Mutations in a nanobody against a Psychrobacter helix-turn-helix transcriptional regulator

The surface covered by the binder spanned helices and adjoining loops of a helix-turn-helix transcriptional regulator from Psychrobacter, and mixed nonpolar, polar and charged side chains. The binder was a 122-residue nanobody (VHH). All structures and outcomes described here were computed predictions, and none was checked by experiment.

Target sequence: MTTKEIKQIHDINPIGMMRAKQVLELVPFGRASLWKFAKSGQFPQPIRVTGGITAWRNQDVIDWLEAQSAANDAEV

Starting binder sequence: QVQLQESGGGLVQPGGSLRLSCAASGFTFSYYWMYWVRQAPEKGLEWVSTIYAKNNRAYYKDSVKGRFTVSRDNAKNTLYLQMNSLKPEDAAQYYCARGNPNIFSEDPFAYRGQGTQVTVSS

Modelled complex:
Amino acid sequence: MTTKEIKQIHDINPIGMMRAKQVLELVPFGRASLWKFAKSGQFPQPIRVTGGITAWRNQDVIDWLEAQSAANDAEV
Amino acid sequence: QVQLQESGGGLVQPGGSLRLSCAASGFTFSYYWMYWVRQAPEKGLEWVSTIYAKNNRAYYKDSVKGRFTVSRDNAKNTLYLQMNSLKPEDAAQYYCARGNPNIFSEDPFAYRGQGTQVTVSS
Repeated sequence: MTTKEIKQIHDINPIGMMRAKQVLELVPFGRASLWKFAKSGQFPQPIRVTGGITAWRNQDVIDWLEAQSAANDAEV
Repeated sequence: QVQLQESGGGLVQPGGSLRLSCAASGFTFSYYWMYWVRQAPEKGLEWVSTIYAKNNRAYYKDSVKGRFTVSRDNAKNTLYLQMNSLKPEDAAQYYCARGNPNIFSEDPFAYRGQGTQVTVSS
């Protein structure tokens, strides 16, 4: 579980984009919290690609995941 | 102890500019997302801007997008907010906040300074 999740993070193409379903596979919260945190600035804001399509930059999601890990490791 | 100290507030005319600074200490600055939040009289805290830890990407509340620019200098442990084309509705106490590792916290901006006042007079 943990090793697979870490490997998936490192395997994410930083140039691409992902949609909510893909984001939800990487984060510890559900769809309602995803939108709440994005709106409140606590999670990356999505991009509107064609008005009706919402996606997140992979690079932003990676940055968020790495910051969560680094902050937890650095707290003493 | 986490310490954040905001500065650079003041009185400006509509259309004017201000640059806010936030000095951070007591934590590894480069590990955390940083935020600007603000509070107008008799209102709750309002999110203004987020800047990521590593990739220098920043996001803004729609009403300030294009007018405000957040930046950080990880070597100096300093967060900045350049505010241009200021409007009366931007008047508030502005706070610098460090990301809260507990994303389920009741107070996601608990780690913030005492704030700096921005006043926009007509």

Residues are numbered sequentially along each chain, not by an antibody scheme, and belong to the binder unless identified as the target's. Each variant was made from the running best, initially the starting design, and its mutations were carried forward only where stated.

The first variant combined Y32→L and Y35→A in CDR1. Neither tyrosine had assignable contacts, because the starting design could not be placed reliably on the target. With these mutations, the binder was predicted to bind less strongly. Its placement remained uncertain, so the cost had no structural explanation.

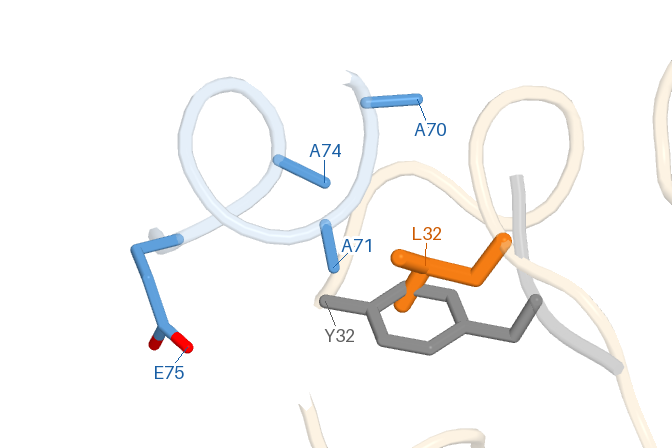
Y32→L is shown with target A70, A71, A74 and E75, with the old side chain gray, the new one orange and target residues blue. In every panel, a dashed line is a polar contact in that particular model; only those that persist from model to model count as bonds in the text.

Y52→K replaced a CDR2 tyrosine whose contacts were likewise undefined. After this mutation, the binder was expected to bind more tightly, and it became the running best. The complex was now well defined, with K52 forming salt bridges to target D60 and D63 and resting against the latter. A positive charge probably suited this acidic patch.

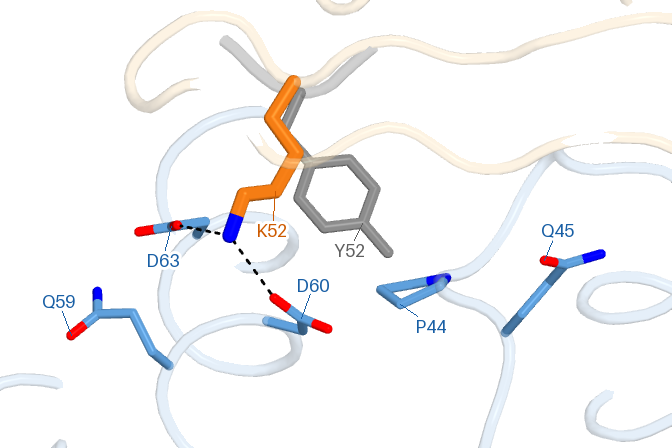
Y52→K is shown with target P44, Q45, Q59, D60 and D63.

F109→Y added a hydroxyl to a CDR3 ring that only grazed target S40. Carrying it, the binder was predicted to be about as strong as the running best. Y109 hydrogen-bonded to the backbone of target S40, a gain perhaps offset by the cost of removing water from both groups.

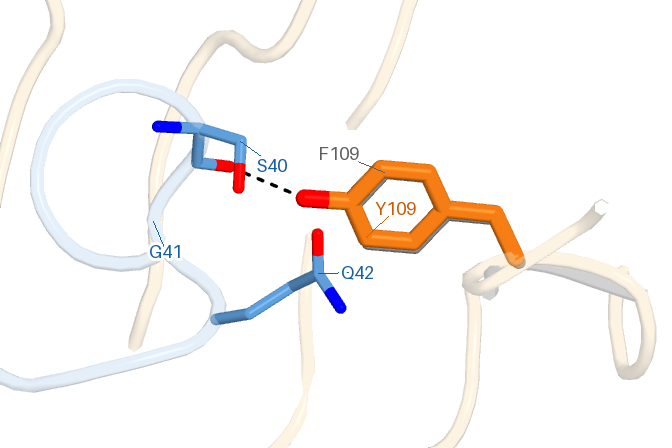
F109→Y is shown with target S40, G41 and Q42.

Y59→N changed a CDR2 tyrosine that lay against target P44, Q45 and D60 and hydrogen-bonded to the aspartate. So mutated, the binder was predicted to bind far less strongly. No reliable binding mode remained, suggesting that a small amide could not replace the ring's broad packing surface.

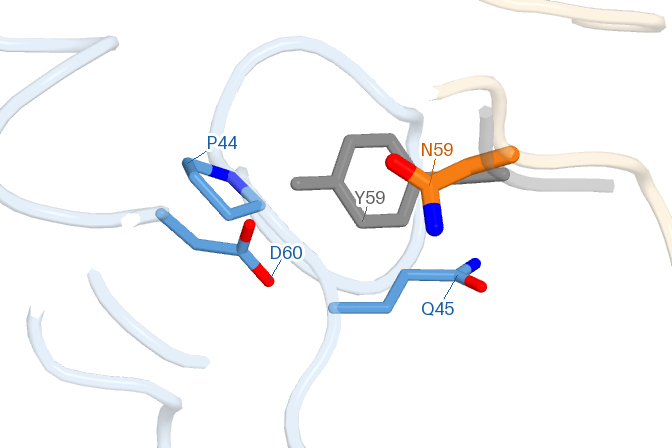
Y59→N is shown with target P44, Q45 and D60.

F104→L replaced a CDR3 ring that rested on target F29. After this mutation, the binder was expected to bind much as before. Leucine only brushed target P28 and F29, while I103 gained contact with target Q42, which may have compensated.

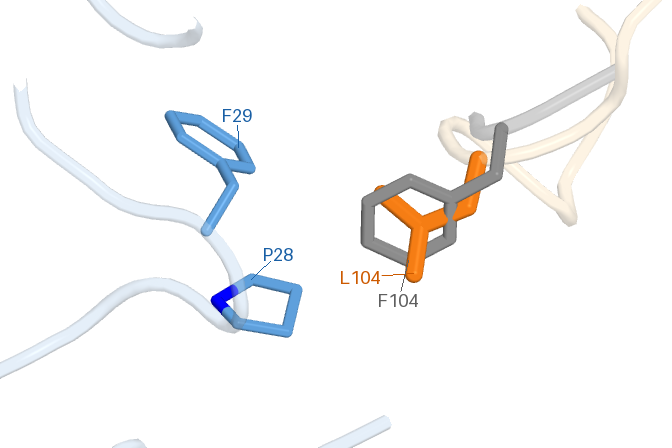
F104→L is shown with target P28 and F29.

W33→P replaced a CDR1 tryptophan that contacted target P44, D63, W64 and A67. Carrying proline, the binder was modelled as far weaker than the running best. Its position on the target became uncertain. Loss of the large indole, proline's restriction of the backbone, or both could have been responsible.

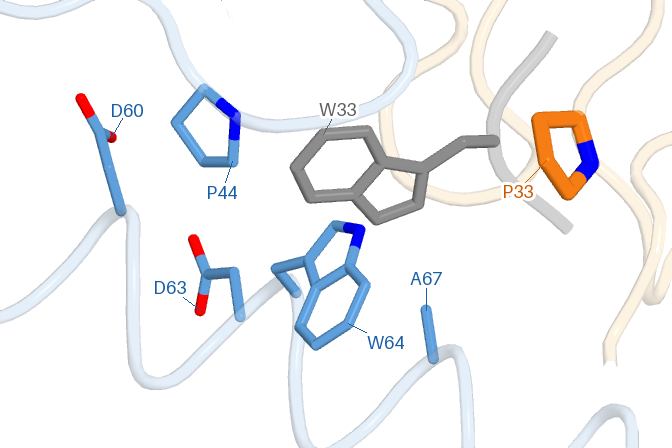
W33→P is shown with target P44, D63, W64 and A67.

I103→L altered a CDR3 side chain lying against target F37 and W64. With this mutation, the binder was predicted to bind about as strongly. Leucine kept contact with target W64 and exchanged target F37 for F29, so this aromatic patch apparently accepted either aliphatic shape.

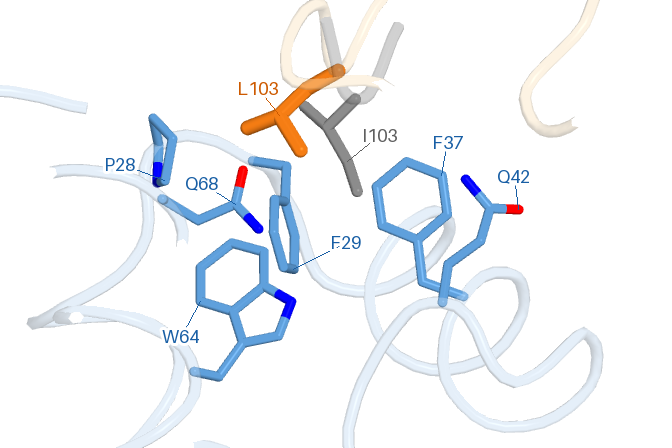
I103→L is shown with target F29, F37 and W64.

W33→H and K52→Y together changed the tryptophan on target P44, D63, W64 and A67 and the lysine paired with target D60 and D63. After both mutations, the binder was expected to bind more loosely. Its contacts could not be defined. Packing and charge pairing probably both suffered, although their shares were not separated.

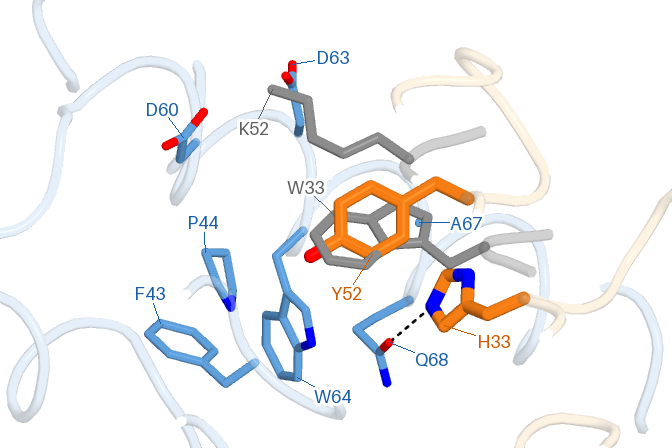
W33→H and K52→Y are shown with target P44, D60, D63, W64 and A67.

F104→Y added a hydroxyl to the CDR3 ring on target F29. Carrying tyrosine, the binder was predicted to differ little from the running best. The ring now lay against target F37, and the I103 backbone gained a hydrogen bond to target Q42. One aromatic partner apparently served about as well as the other.

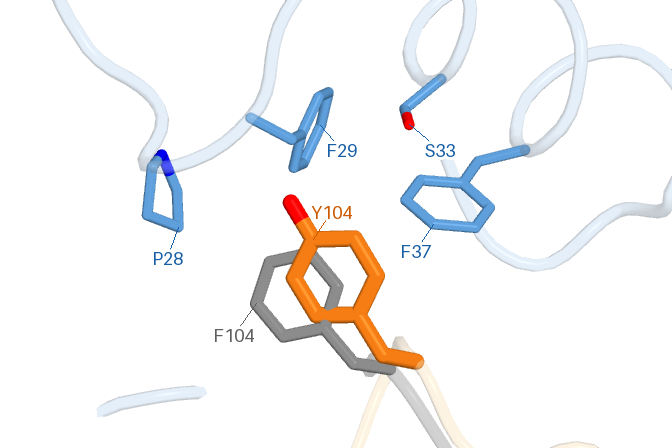
F104→Y is shown with target P28, F29, S33 and F37.

G26→M in CDR1 was combined with R57→N in CDR2. The glycine had no persistent target contact, whereas the arginine formed a salt bridge with target D60 and lay against the target's own, similarly charged R57. With these mutations, the binder was predicted to bind about as strongly. M26 made no lasting contact, and N57 only skimmed target D60. Relief of repulsion may have balanced the lost salt bridge.

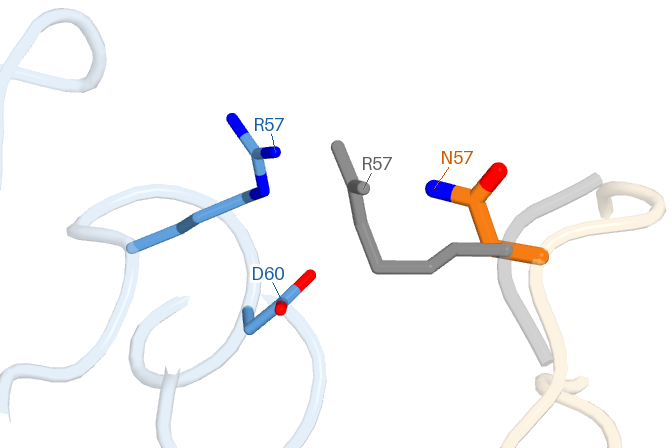
The binder's R57→N is shown with target R57 and D60.

P101→W replaced a CDR3 proline that sat against target A71. After this mutation, the binder was expected to bind more loosely. It no longer had a dependable placement, possibly because the indole was too bulky or because proline had helped to shape the loop.

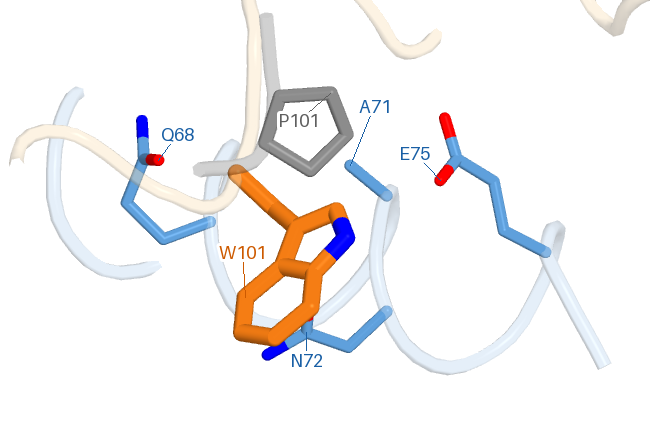
P101→W is shown with target Q68, A71, N72 and E75.

Y59→R put a positive side chain in place of the tyrosine on target P44, Q45 and D60. Carrying arginine, the binder was modelled as far weaker than the running best. The interface was no longer well defined. As with asparagine, losing the ring was the likely cause, and an acidic neighbour was apparently not enough to make a positive charge useful.

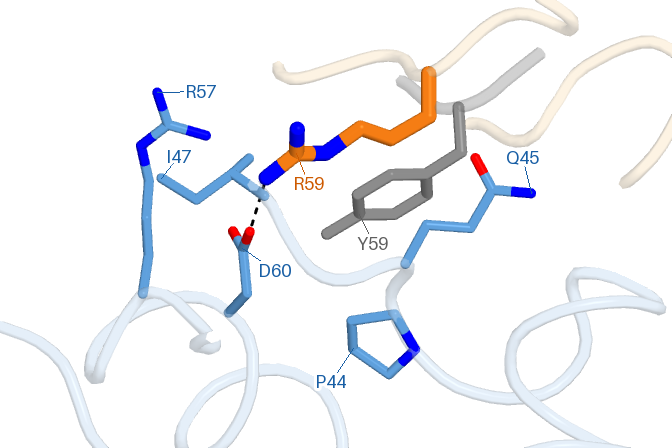
Y59→R is shown with target P44, Q45, I47, R57 and D60.

N55→R changed a CDR2 asparagine that hydrogen-bonded to target D63. So mutated, the binder was predicted to bind more strongly, and R55 joined K52 in the running best. The arginine formed a salt bridge with target D63 and lay along target Q59, while F104 gained contact with target P28. Its reach and charge probably suited the acidic patch better than a short, neutral amide.

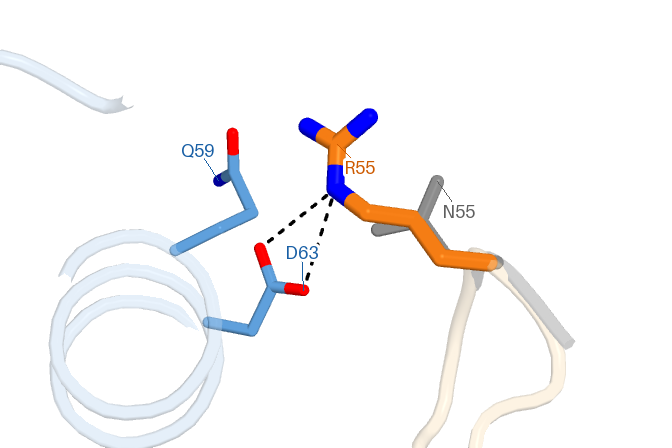
N55→R is shown with target Q59 and D63.

W33→N and K52→Y replaced the indole on target P44, D63, W64 and A67 and the lysine bridging target D60 and D63. After both mutations, the binder was expected to bind much more loosely. It could not be positioned reliably, suggesting that R55 could not make up for the combined loss of packing and salt bridges.

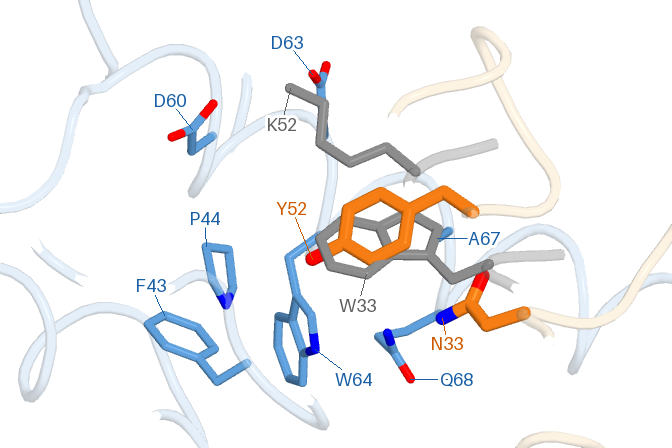
W33→N and K52→Y are shown with target P44, D60, D63, W64 and A67.

P108→G replaced a CDR3 proline resting on target Q42. Carrying glycine, the binder was predicted to be weaker than the running best. G108 hardly reached target Q42, although F109 gained contact with that residue. Lost proline packing and a more flexible loop were both plausible costs.

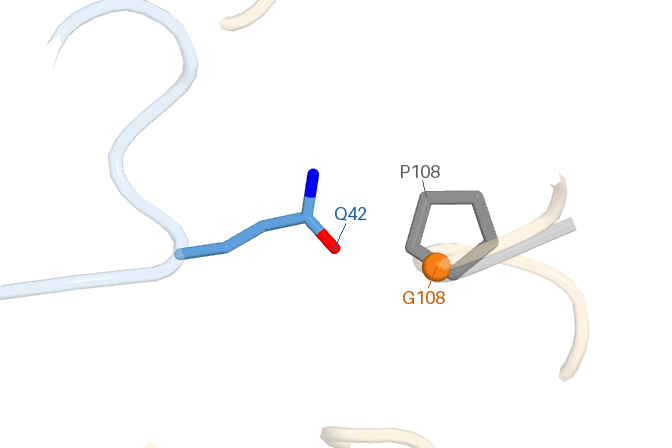
P108→G is shown with target Q42.

K52→W exchanged the lysine paired with target D60 and D63 for an indole. With this mutation, the binder was predicted to bind more strongly, and it became the running best. W52 lay against target Q42, F43, P44, W64 and A67. W33 gave up target P44, D63 and W64, and I103 gained target F29. Broad packing apparently outweighed the salt bridges, and the original tyrosine may have been the wrong size or shape to provide it.

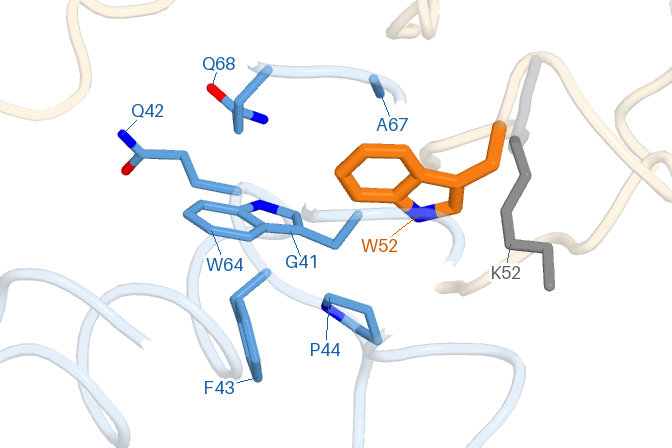
K52→W is shown with target Q42, F43, P44, W64 and A67.

Y59→F removed the hydroxyl from the tyrosine that contacted target P44 and Q45 and hydrogen-bonded to target D60. After this mutation, the binder was expected to bind more tightly, and F59 was carried forward. The ring stayed on target P44 and Q45 without the hydrogen bond, while W47 lost contact with target K39. The ring thus seemed to be the useful part, and the hydroxyl may not have repaid the cost of shedding water.

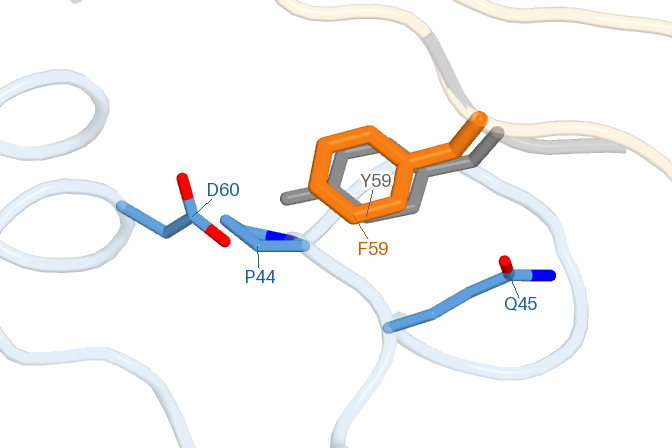
Y59→F is shown with target P44, Q45 and D60.

W52→D replaced the tryptophan that now touched target Q42, F43, W64 and A67. Carrying aspartate, the binder was modelled as weaker than the running best. D52 sat near the like charge of target D63. W33 returned to target P44, D63 and W64 but left target Q68, and Y35 lost target Q42. Repulsion probably compounded the loss of indole packing.

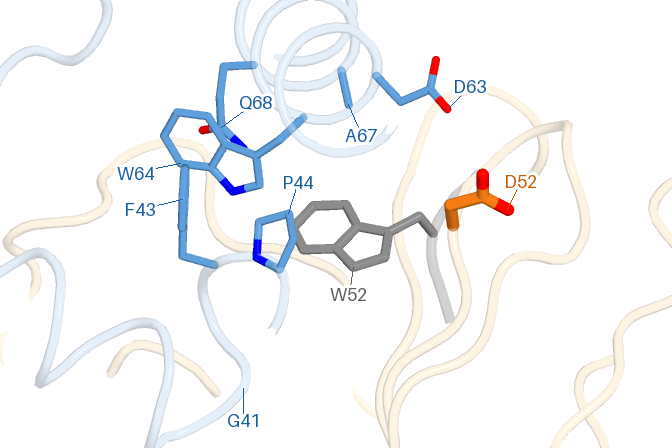
W52→D is shown with target F43, P44, D63, W64 and A67.

Y32→W was combined with F109→Y, changing a CDR1 tyrosine on target A71 and the CDR3 ring that grazed target S40. With both mutations, the binder was predicted to bind more strongly, and both were kept. W32 covered target A71 and E75, and Y109 hydrogen-bonded to the backbone of target S40. Elsewhere, W47 regained target K39, K54 gained target D63, and Y31 lost target A74. Because F109→Y alone had changed little, the larger ring at position 32 was a plausible contributor, but that comparison involved an earlier background and Y32→W was never isolated.

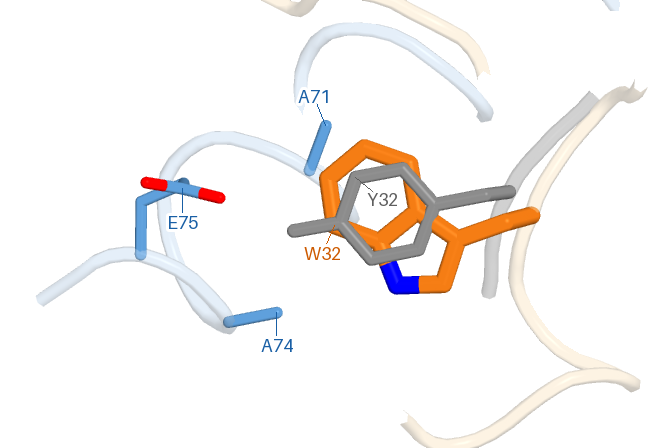
Y32→W is shown with target A71, A74 and E75.

The best design overall carried Y32→W, Y52→W, N55→R, Y59→F and F109→Y. It had a well-defined modelled interface and was predicted to bind far more strongly than the starting design.

Final binder sequence: QVQLQESGGGLVQPGGSLRLSCAASGFTFSYWWMYWVRQAPEKGLEWVSTIWAKRNRAFYKDSVKGRFTVSRDNAKNTLYLQMNSLKPEDAAQYYCARGNPNIFSEDPYAYRGQGTQVTVSS

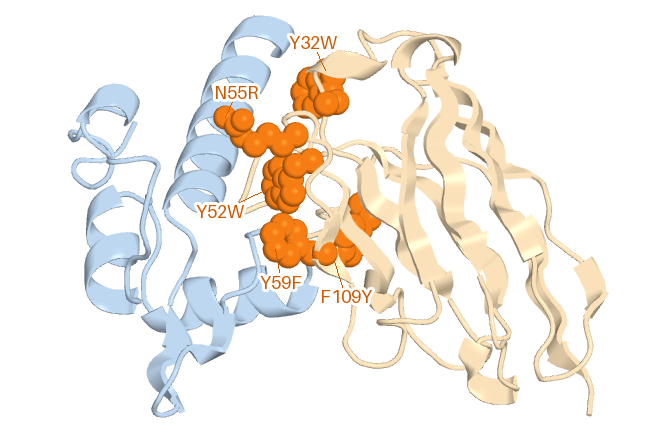
The whole final complex is shown with the target pale blue, the binder pale orange and the side chains that differ from the start as orange spheres.

The predictions favored an interface built on aromatic packing: tryptophan at position 52 against target Q42, W64 and A67, tryptophan at 33 against target A67, Q68 and A71, and phenylalanine at 59 against target P44 and Q45. They also favored arginine at 55 to pair with target D63, the prolines at 101 and 108 over the replacements tried, and tryptophan at 32 together with tyrosine at 109. Positions 103 and 104 accepted similar, largely nonpolar side chains against the target's aromatic patch. The predictions argued against giving up the ring at 59 or the indole at 33, placing a negative charge at 52 near target D63, and introducing a bulky tryptophan at 101 or a flexible glycine at 108.